The target is an archaeal FeoA family protein.

Target sequence: MEKTLLELEPGMQGAIARFIGNPGFIRKLRTIGIREGKNLTVVTRHPLGGPVVIEVDGREVTLGRGMAVRVVVDVAA

Starting nanobody (VHH), numbered sequentially along the chain: QLQLQESGPGLVKPSETLSLTCTVSGGSVRDRLSYNGWIRQPPGKGLEWIGHIFASGHTEYNPSLENRVTISVDTSKNQFSLKLSSVTAADTAVYYCARVDYDDDSDSGYLYRGQGTLVTVSS

The two are predicted to dock like this:
Amino acid sequence: MEKTLLELEPGMQGAIARFIGNPGFIRKLRTIGIREGKNLTVVTRHPLGGPVVIEVDGREVTLGRGMAVRVVVDVAA
Amino acid sequence: QLQLQESGPGLVKPSETLSLTCTVSGGSVRDRLSYNGWIRQPPGKGLEWIGHIFASGHTEYNPSLENRVTISVDTSKNQFSLKLSSVTAADTAVYYCARVDYDDDSDSGYLYRGQGTLVTVSS
């Protein structure tokens, strides 16, 4: 099941499936280690605002909500 | 131009269910780069977030209201709705439908809000 990263609750996990956006935006995500095939866990996310913090490759990455909404994650039901 | 318009009864009796609908024009309720929801402002108080719904159907609700709130979407009418059960006078407020879009790669998103509709809970 695919969801955007912004839709995941803290503690949920999934594999990065693809991105929504222009090539420049996607390059920004890839530069910070957000790449297709990688597994992530959501660490922190508030419903109305603030950044999304995830764990990828054993480290925390902080994403703005505009970046997070464009990361498509495959989530086991 | 994206617009949001609330509709529904302005008067609801105590213990009954408050039911409102928001009609979206100029955009889709199912846009993956957005989410739609409800906020309210009781008389003399600040804005209170009620909840919202994403394109996937995932909902997030204010914990203080979550046992009484349902937000849903009617894709065929391009509408989303609020049901708040077991209302009391404390639920009297101006209710606004709201939507956040991330169309332009903005990290903060763009907030659209309806003009609001007063709902009074009274016998």

Every structure and every effect described here is a computed prediction, and none has been confirmed by experiment.

Step 1 makes the mutation D107→K in the binder's CDR3. The template, meaning the best design so far, is the starting nanobody, which has no reliable placement on the target, so D107 has no contacts to report. The mutation is predicted to be harmful. The variant cannot be placed reliably either, and no contact explains the cost of swapping a short acid for a long basic side chain. D107 stays.

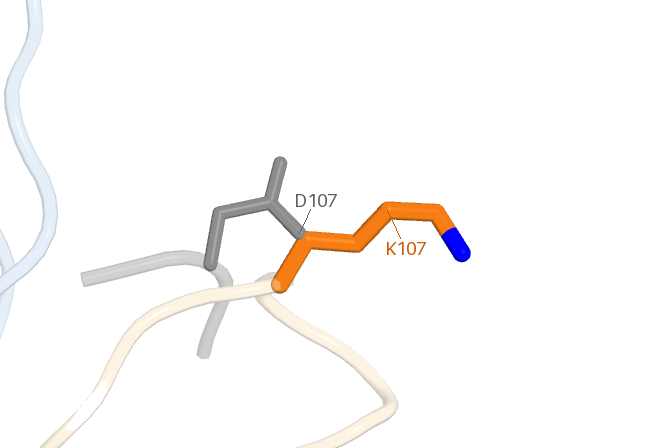
Binder mutation D107→K, with the old side chain gray and the new one orange; target residues, blue in these close-ups, are too distant to be drawn here. Throughout, dashed lines are the polar contacts of just the one model drawn; the discussion ignores those that don't recur across predictions.

Step 2 tries H52→M in CDR2, where the histidine's partners are likewise unknown. Predicted affinity decreases. Methionine puts a flexible, nonpolar chain in place of a polar ring, but the binding mode remains uncertain and the loss cannot be traced to an interaction. The template is unchanged.

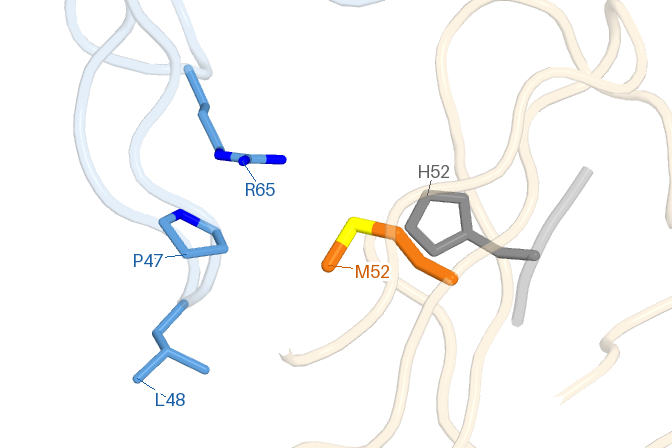
Binder mutation H52→M, with target residues P47, L48 and R65.

Step 3 is F54→N, also in CDR2, at a phenylalanine with no assignable contacts in this template. The change is predicted to weaken binding. The asparagine variant has no dependable pose, so it is only a guess that the large aromatic surface is missed. F54 is retained.

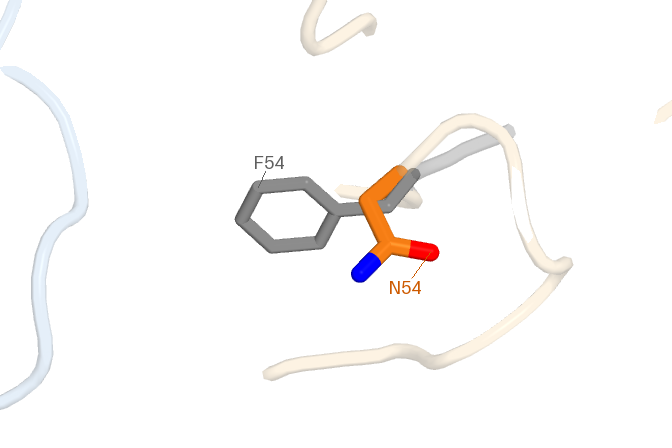
Binder mutation F54→N, with no target residue near enough to show.

Step 4 moves one residue along to A55→K, replacing an alanine whose position relative to the target is unresolved. Binding is predicted to weaken, and the mutation is dropped. Lysine adds both length and charge, but the complex is too uncertain to show whether either is responsible.

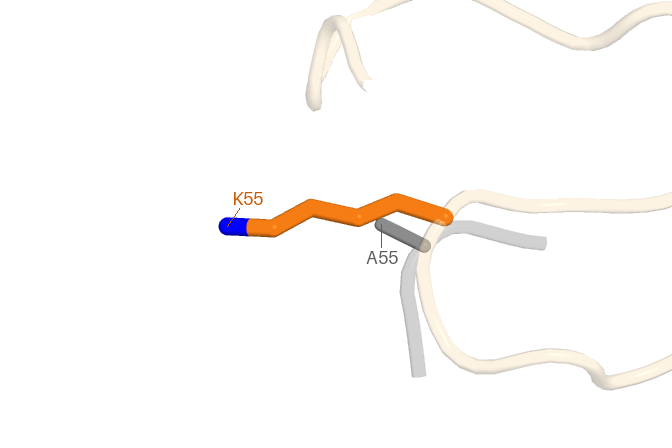
Binder mutation A55→K, with no target residue in drawing range.

Step 5 tests Y102→D in CDR3, where the template gives no trustworthy view of what the tyrosine touches. This mutation is predicted to be harmful. No firm contacts emerge for the aspartate. Losing a broad ring and gaining a charge that is costly to bury are both plausible causes, and Y102 stays.

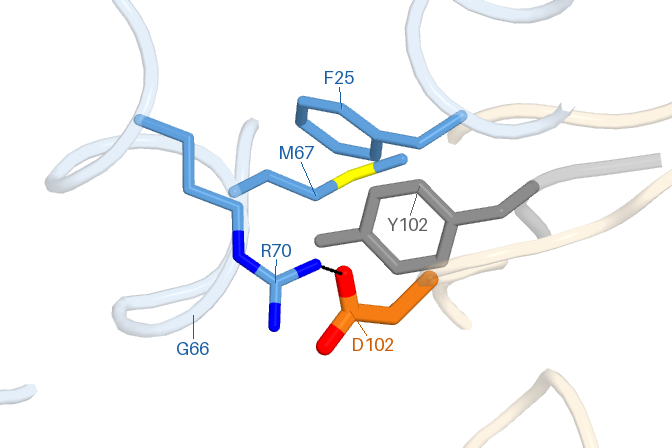
Binder mutation Y102→D, with target residues F25, G66, M67 and R70.

Step 6 makes D103→N at the next CDR3 position, again with no defined partners for the old residue. Predicted affinity is essentially unchanged. N103 just grazes target R70. Asparagine keeps roughly the shape of aspartate without its charge, which suggests that the charge matters little here. The template keeps D103.

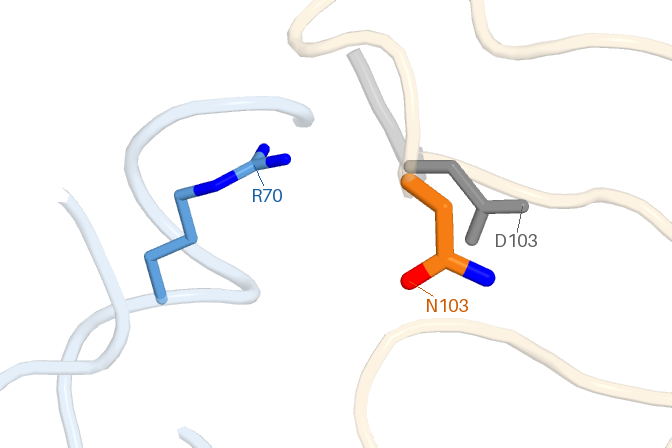
Binder mutation D103→N, beside target R70.

Step 7 returns to CDR2 with F54→L, the ring's contacts still being undefined. Predicted affinity decreases, and F54 stays. The leucine variant has no reliable placement to explain this. Since both polar asparagine and nonpolar leucine fall short, the position may need the size or flat shape of phenylalanine as well as its hydrophobicity.

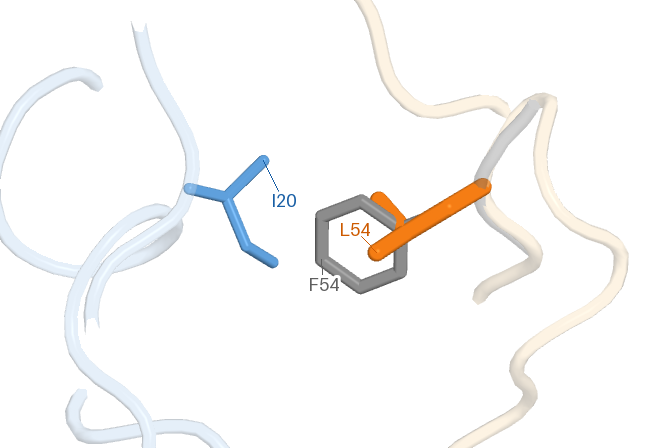
Binder mutation F54→L, with target I20.

Step 8 introduces H58→T in CDR2, at a histidine with no established contacts. Predicted affinity increases greatly. The nanobody now takes a well-defined position, in which T58 hydrogen-bonds to target K3 and E7 and also rests against E7. A short side chain with a hydroxyl that can both donate and accept hydrogen bonds seems well suited to this neighbouring lysine and glutamate, where the bulkier histidine ring may not fit. The variant becomes the template, and its contacts give a basis for comparison.

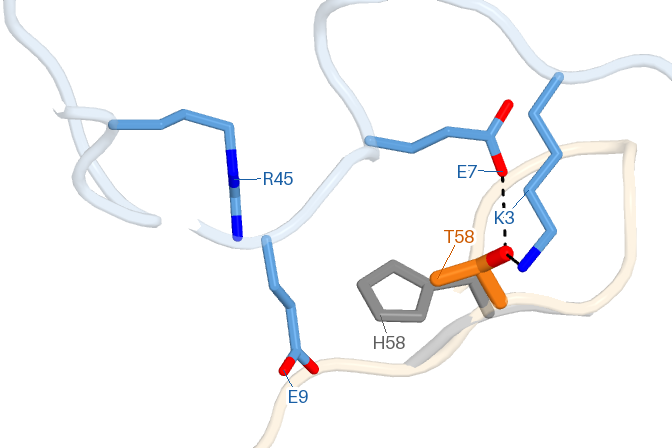
Binder mutation H58→T, among target residues K3, E7, E9 and R45.

Step 9 makes D105→P in CDR3. In the template, D105 lies against target F25 and forms a salt bridge with target K28. The mutation is predicted to be helpful. P105 gives up the salt bridge but keeps the contact with F25, adds packing against target R70, and makes a main-chain hydrogen bond to the backbone of target M67. The adjoining loop adjusts too: the backbone hydrogen bond with target G66 passes from binder S106 to binder D107, which no longer packs against target G64.

Proline restricts its own backbone and offers a nonpolar ring, so it probably holds the loop in a shape that matches the target's main chain. That appears to be worth more than the lost charge pair. P105 joins T58 in the template.

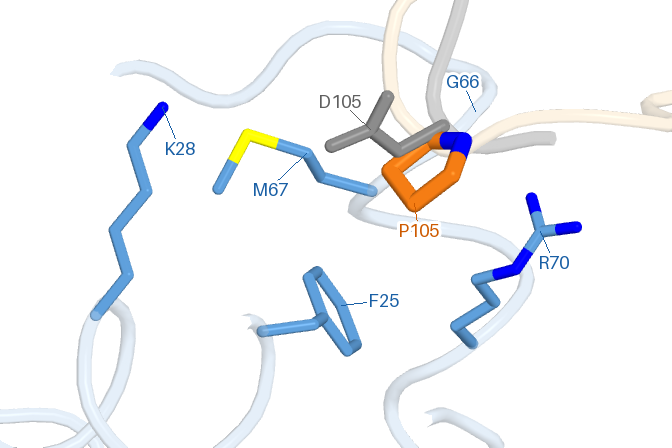
Binder mutation D105→P, with target residues F25, K28, G66, M67 and R70.

Step 10 tries F54→S in CDR2, where the ring can now be seen resting on L6 and E7 in a target helix. The mutation is predicted to be very harmful, and the complex loses its defined pose. Serine is probably too small and polar to cover the leucine and the nonpolar stem of the glutamate. This agrees with the earlier results for asparagine and leucine, and F54 is kept.

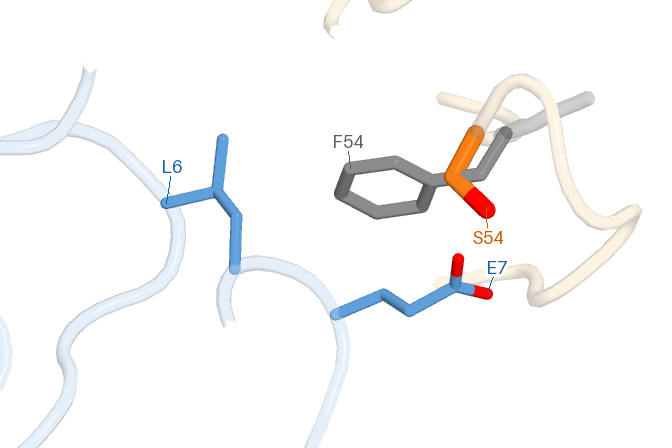
Binder mutation F54→S, with target residues L6 and E7.

Step 11 is D107→I in CDR3. The aspartate's contact is a hydrogen bond between its backbone and that of target G66. Binding is predicted to weaken. I107 only brushes G66, and the loop also loses the backbone hydrogen bonds from binder D104 to target R70 and from binder P105 to target M67. A bulky nonpolar side chain here seems to shift the loop, which shows how a residue can matter even when its contact runs through the main chain. The template keeps D107.

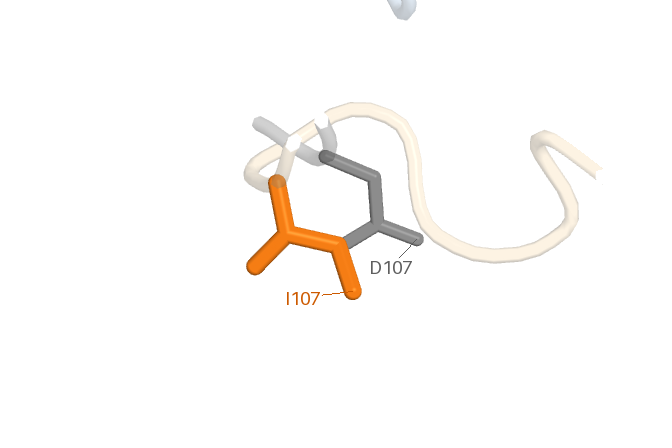
Binder mutation D107→I, with no target residue close enough to appear.

Step 12 tests P105→S, replacing the CDR3 proline that packs against target F25 and R70 and bonds to the backbone of target M67. Predicted affinity decreases. S105 retains only a glancing contact with R70. Binder Y35 gains packing on target L6, and binder D107 on target G64, but these evidently do not compensate. Both aspartate and neutral serine trail proline, so its advantage probably comes from the rigid ring and goes beyond the removal of a charge. P105 stays.

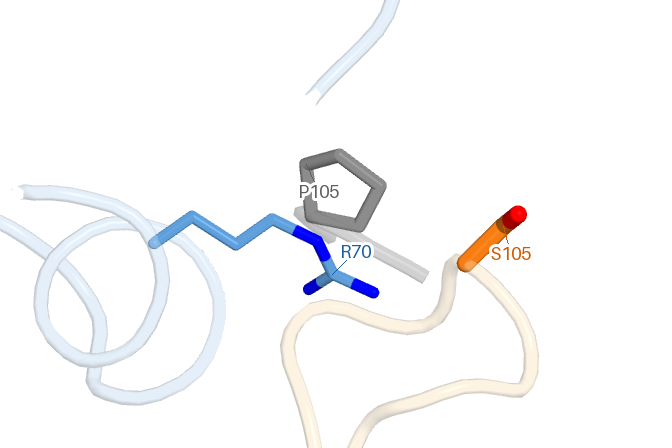
Binder mutation P105→S, near target R70.

Step 13 turns to CDR1 with L33→G. The leucine nestles against target I20, V69 and R70. The change is predicted to weaken binding severely, and the variant can no longer be placed with confidence. Glycine leaves nothing to cover this largely nonpolar patch and also makes the loop more flexible, either of which could account for the loss. L33 remains in the template.

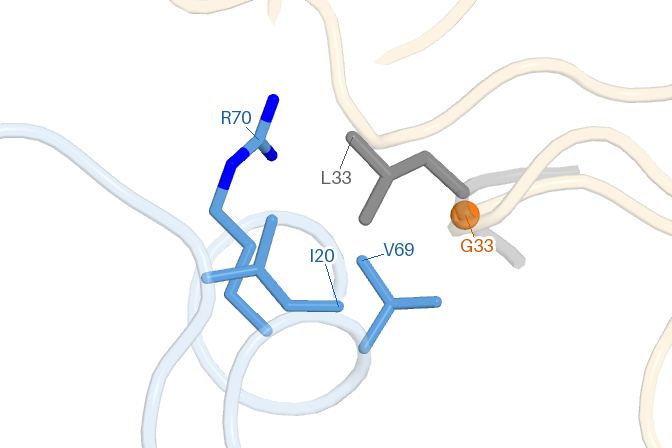
Binder mutation L33→G, with target residues I20, V69 and R70.

Step 14 makes R32→I, next door in CDR1. The arginine sits close to target R18, which is also positively charged. The mutation is predicted to strengthen binding. I32 packs against target T4 and I20, extending the nonpolar contact that binder L33 makes with I20. Relief of charge repulsion and the added packing probably both contribute, although this one substitution cannot separate them. I32 is carried forward with T58 and P105.

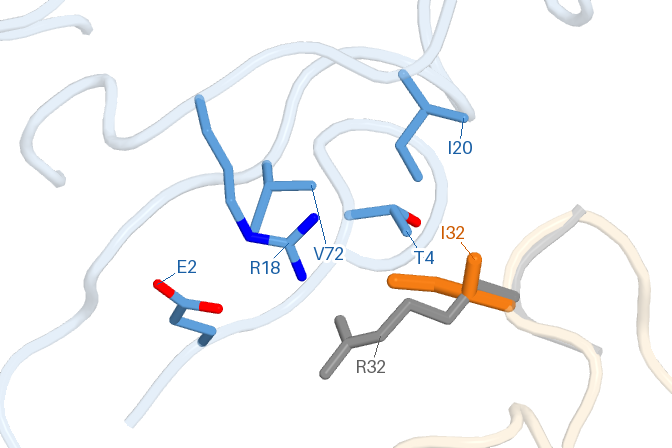
Binder mutation R32→I, among target residues E2, T4, R18, I20 and V72.

Step 15 tries D103→W in CDR3, where the aspartate uses its backbone to hydrogen-bond with target R70. The mutation is predicted to be harmless but brings no clear gain. W103 makes the same backbone bond, and its large ring finds no additional partner. Together with the neutral result for asparagine, this suggests that the side chain has little role in the interface. The template stays as it is.

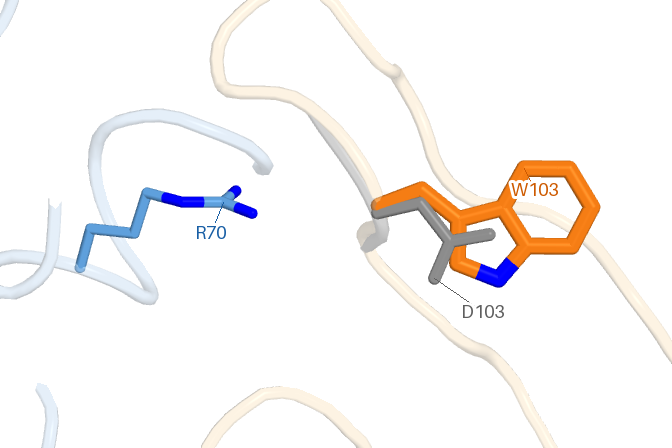
Binder mutation D103→W, beside target R70.

Step 16 is Y35→E in CDR1. The tyrosine makes only light contact with target L6, P47 and R65. Predicted affinity decreases sharply. E35 does form a salt bridge with target R65, while binder D104 loses its backbone hydrogen bond to target R70. One possible reason is that the new pair does not repay the cost of taking a carboxylate out of water next to nonpolar residues. The tyrosine may also support the neighbouring loops, since its slight contacts hardly explain so large an effect. Y35 is retained.

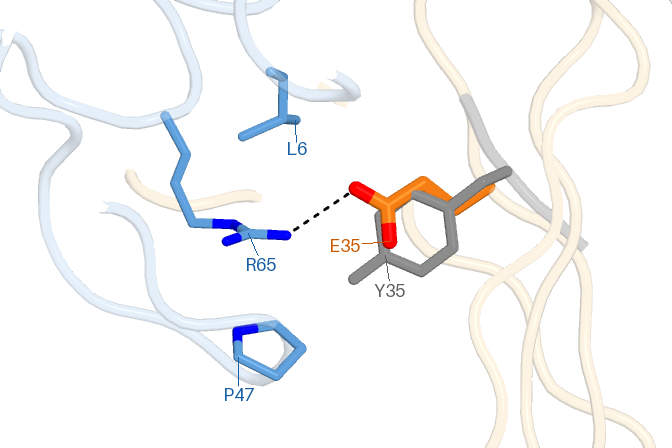
Binder mutation Y35→E, with target residues L6, P47 and R65.

Step 17 tests F54→K, replacing the CDR2 ring that covers target L6 and E7. This is predicted to be strongly harmful, and no reliable pose remains. Lysine could in principle pair with target E7, but there is no sign of such a benefit. As with asparagine, leucine and serine, the likeliest problem is the loss of a broad aromatic face. The template keeps F54.

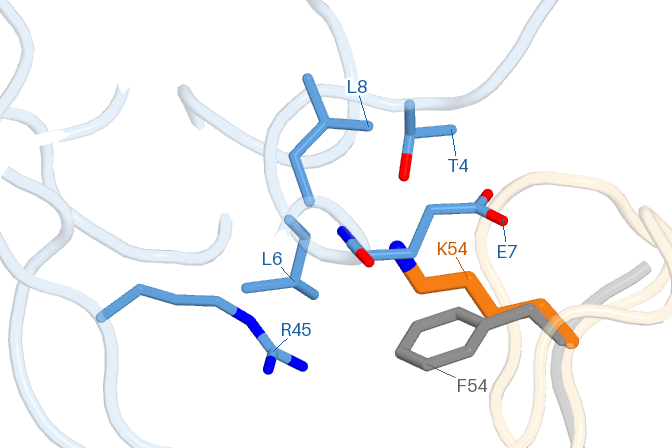
Binder mutation F54→K, with target residues T4, L6, E7, L8 and R45.

Step 18 makes D107→T at the CDR3 residue whose main chain bonds to that of target G66. Predicted affinity holds about level, and the template is unchanged. T107 preserves the hydrogen bond, so the negative charge appears dispensable. Threonine branches close to the backbone just as isoleucine does, so branching alone is unlikely to explain the loss in step 11. A preference for small polar side chains fits both results, as well as the loss with lysine in the starting nanobody.

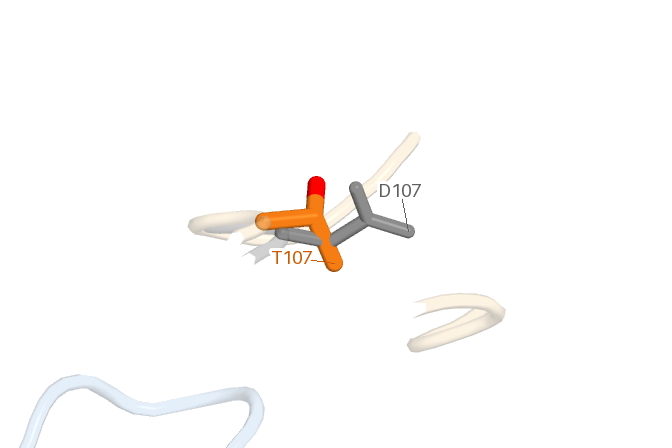
Binder mutation D107→T, with no target residue near enough to draw.

The best design overall is the template from step 14, which carries R32→I, H58→T and D105→P. Its predicted binding is far stronger than that of the starting nanobody, and its interface is modelled with confidence.

Final sequence: QLQLQESGPGLVKPSETLSLTCTVSGGSVRDILSYNGWIRQPPGKGLEWIGHIFASGTTEYNPSLENRVTISVDTSKNQFSLKLSSVTAADTAVYYCARVDYDDPSDSGYLYRGQGTLVTVSS

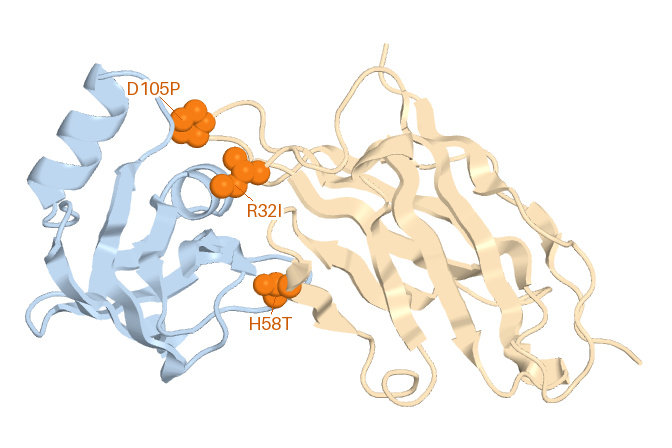
The whole final complex, with the target pale blue, the binder pale orange and the side chains that differ from the start as orange spheres.

The predictions favor a binder that meets the target's K3, L6 and E7 with a mix of aromatic packing and short polar side chains from CDR2. Binder position 54 does best with phenylalanine over L6 and E7. Position 58 prefers threonine to histidine, hydrogen-bonding to K3 and E7, and binder S56 also bonds to E7. Nearby, binder W49, H52 and E60 gather around target P47, with W49 also reaching target L48 and E60 forming a salt bridge to target R45 despite lying close to target E9. W49, S56 and E60 are never varied, so their roles rest on the modelled structure alone.

Around target I20, the predictions favor branched nonpolar side chains from CDR1: isoleucine at binder position 32, which also reaches target T4, and leucine at 33, which also reaches target V69 and R70. Along the target helix from R65 to R70, they favor a CDR3 shaped for backbone hydrogen bonds. Binder Y102 packs against target L6, R65, G66 and V69 and hydrogen-bonds to R65, while the binder backbone from 102 to 104 bonds to target R70. Proline at binder position 105 rests on target F25 and R70 and appears to align the loop with target G66 and M67. Binder position 103 tolerates very different side chains, whereas 107 does best when small and polar.

The predictions argue against replacing the binder's F54, stripping the side chain from L33, giving up the proline at 105 or putting methionine at 52. They also disfavor arginine at 32 beside target R18, an acid in place of binder Y35 or Y102, and lysine or isoleucine at 107. A salt bridge alone is a poor guide on this surface, since predicted affinity increases when one is traded away at binder position 105 and decreases sharply when one is added at 35.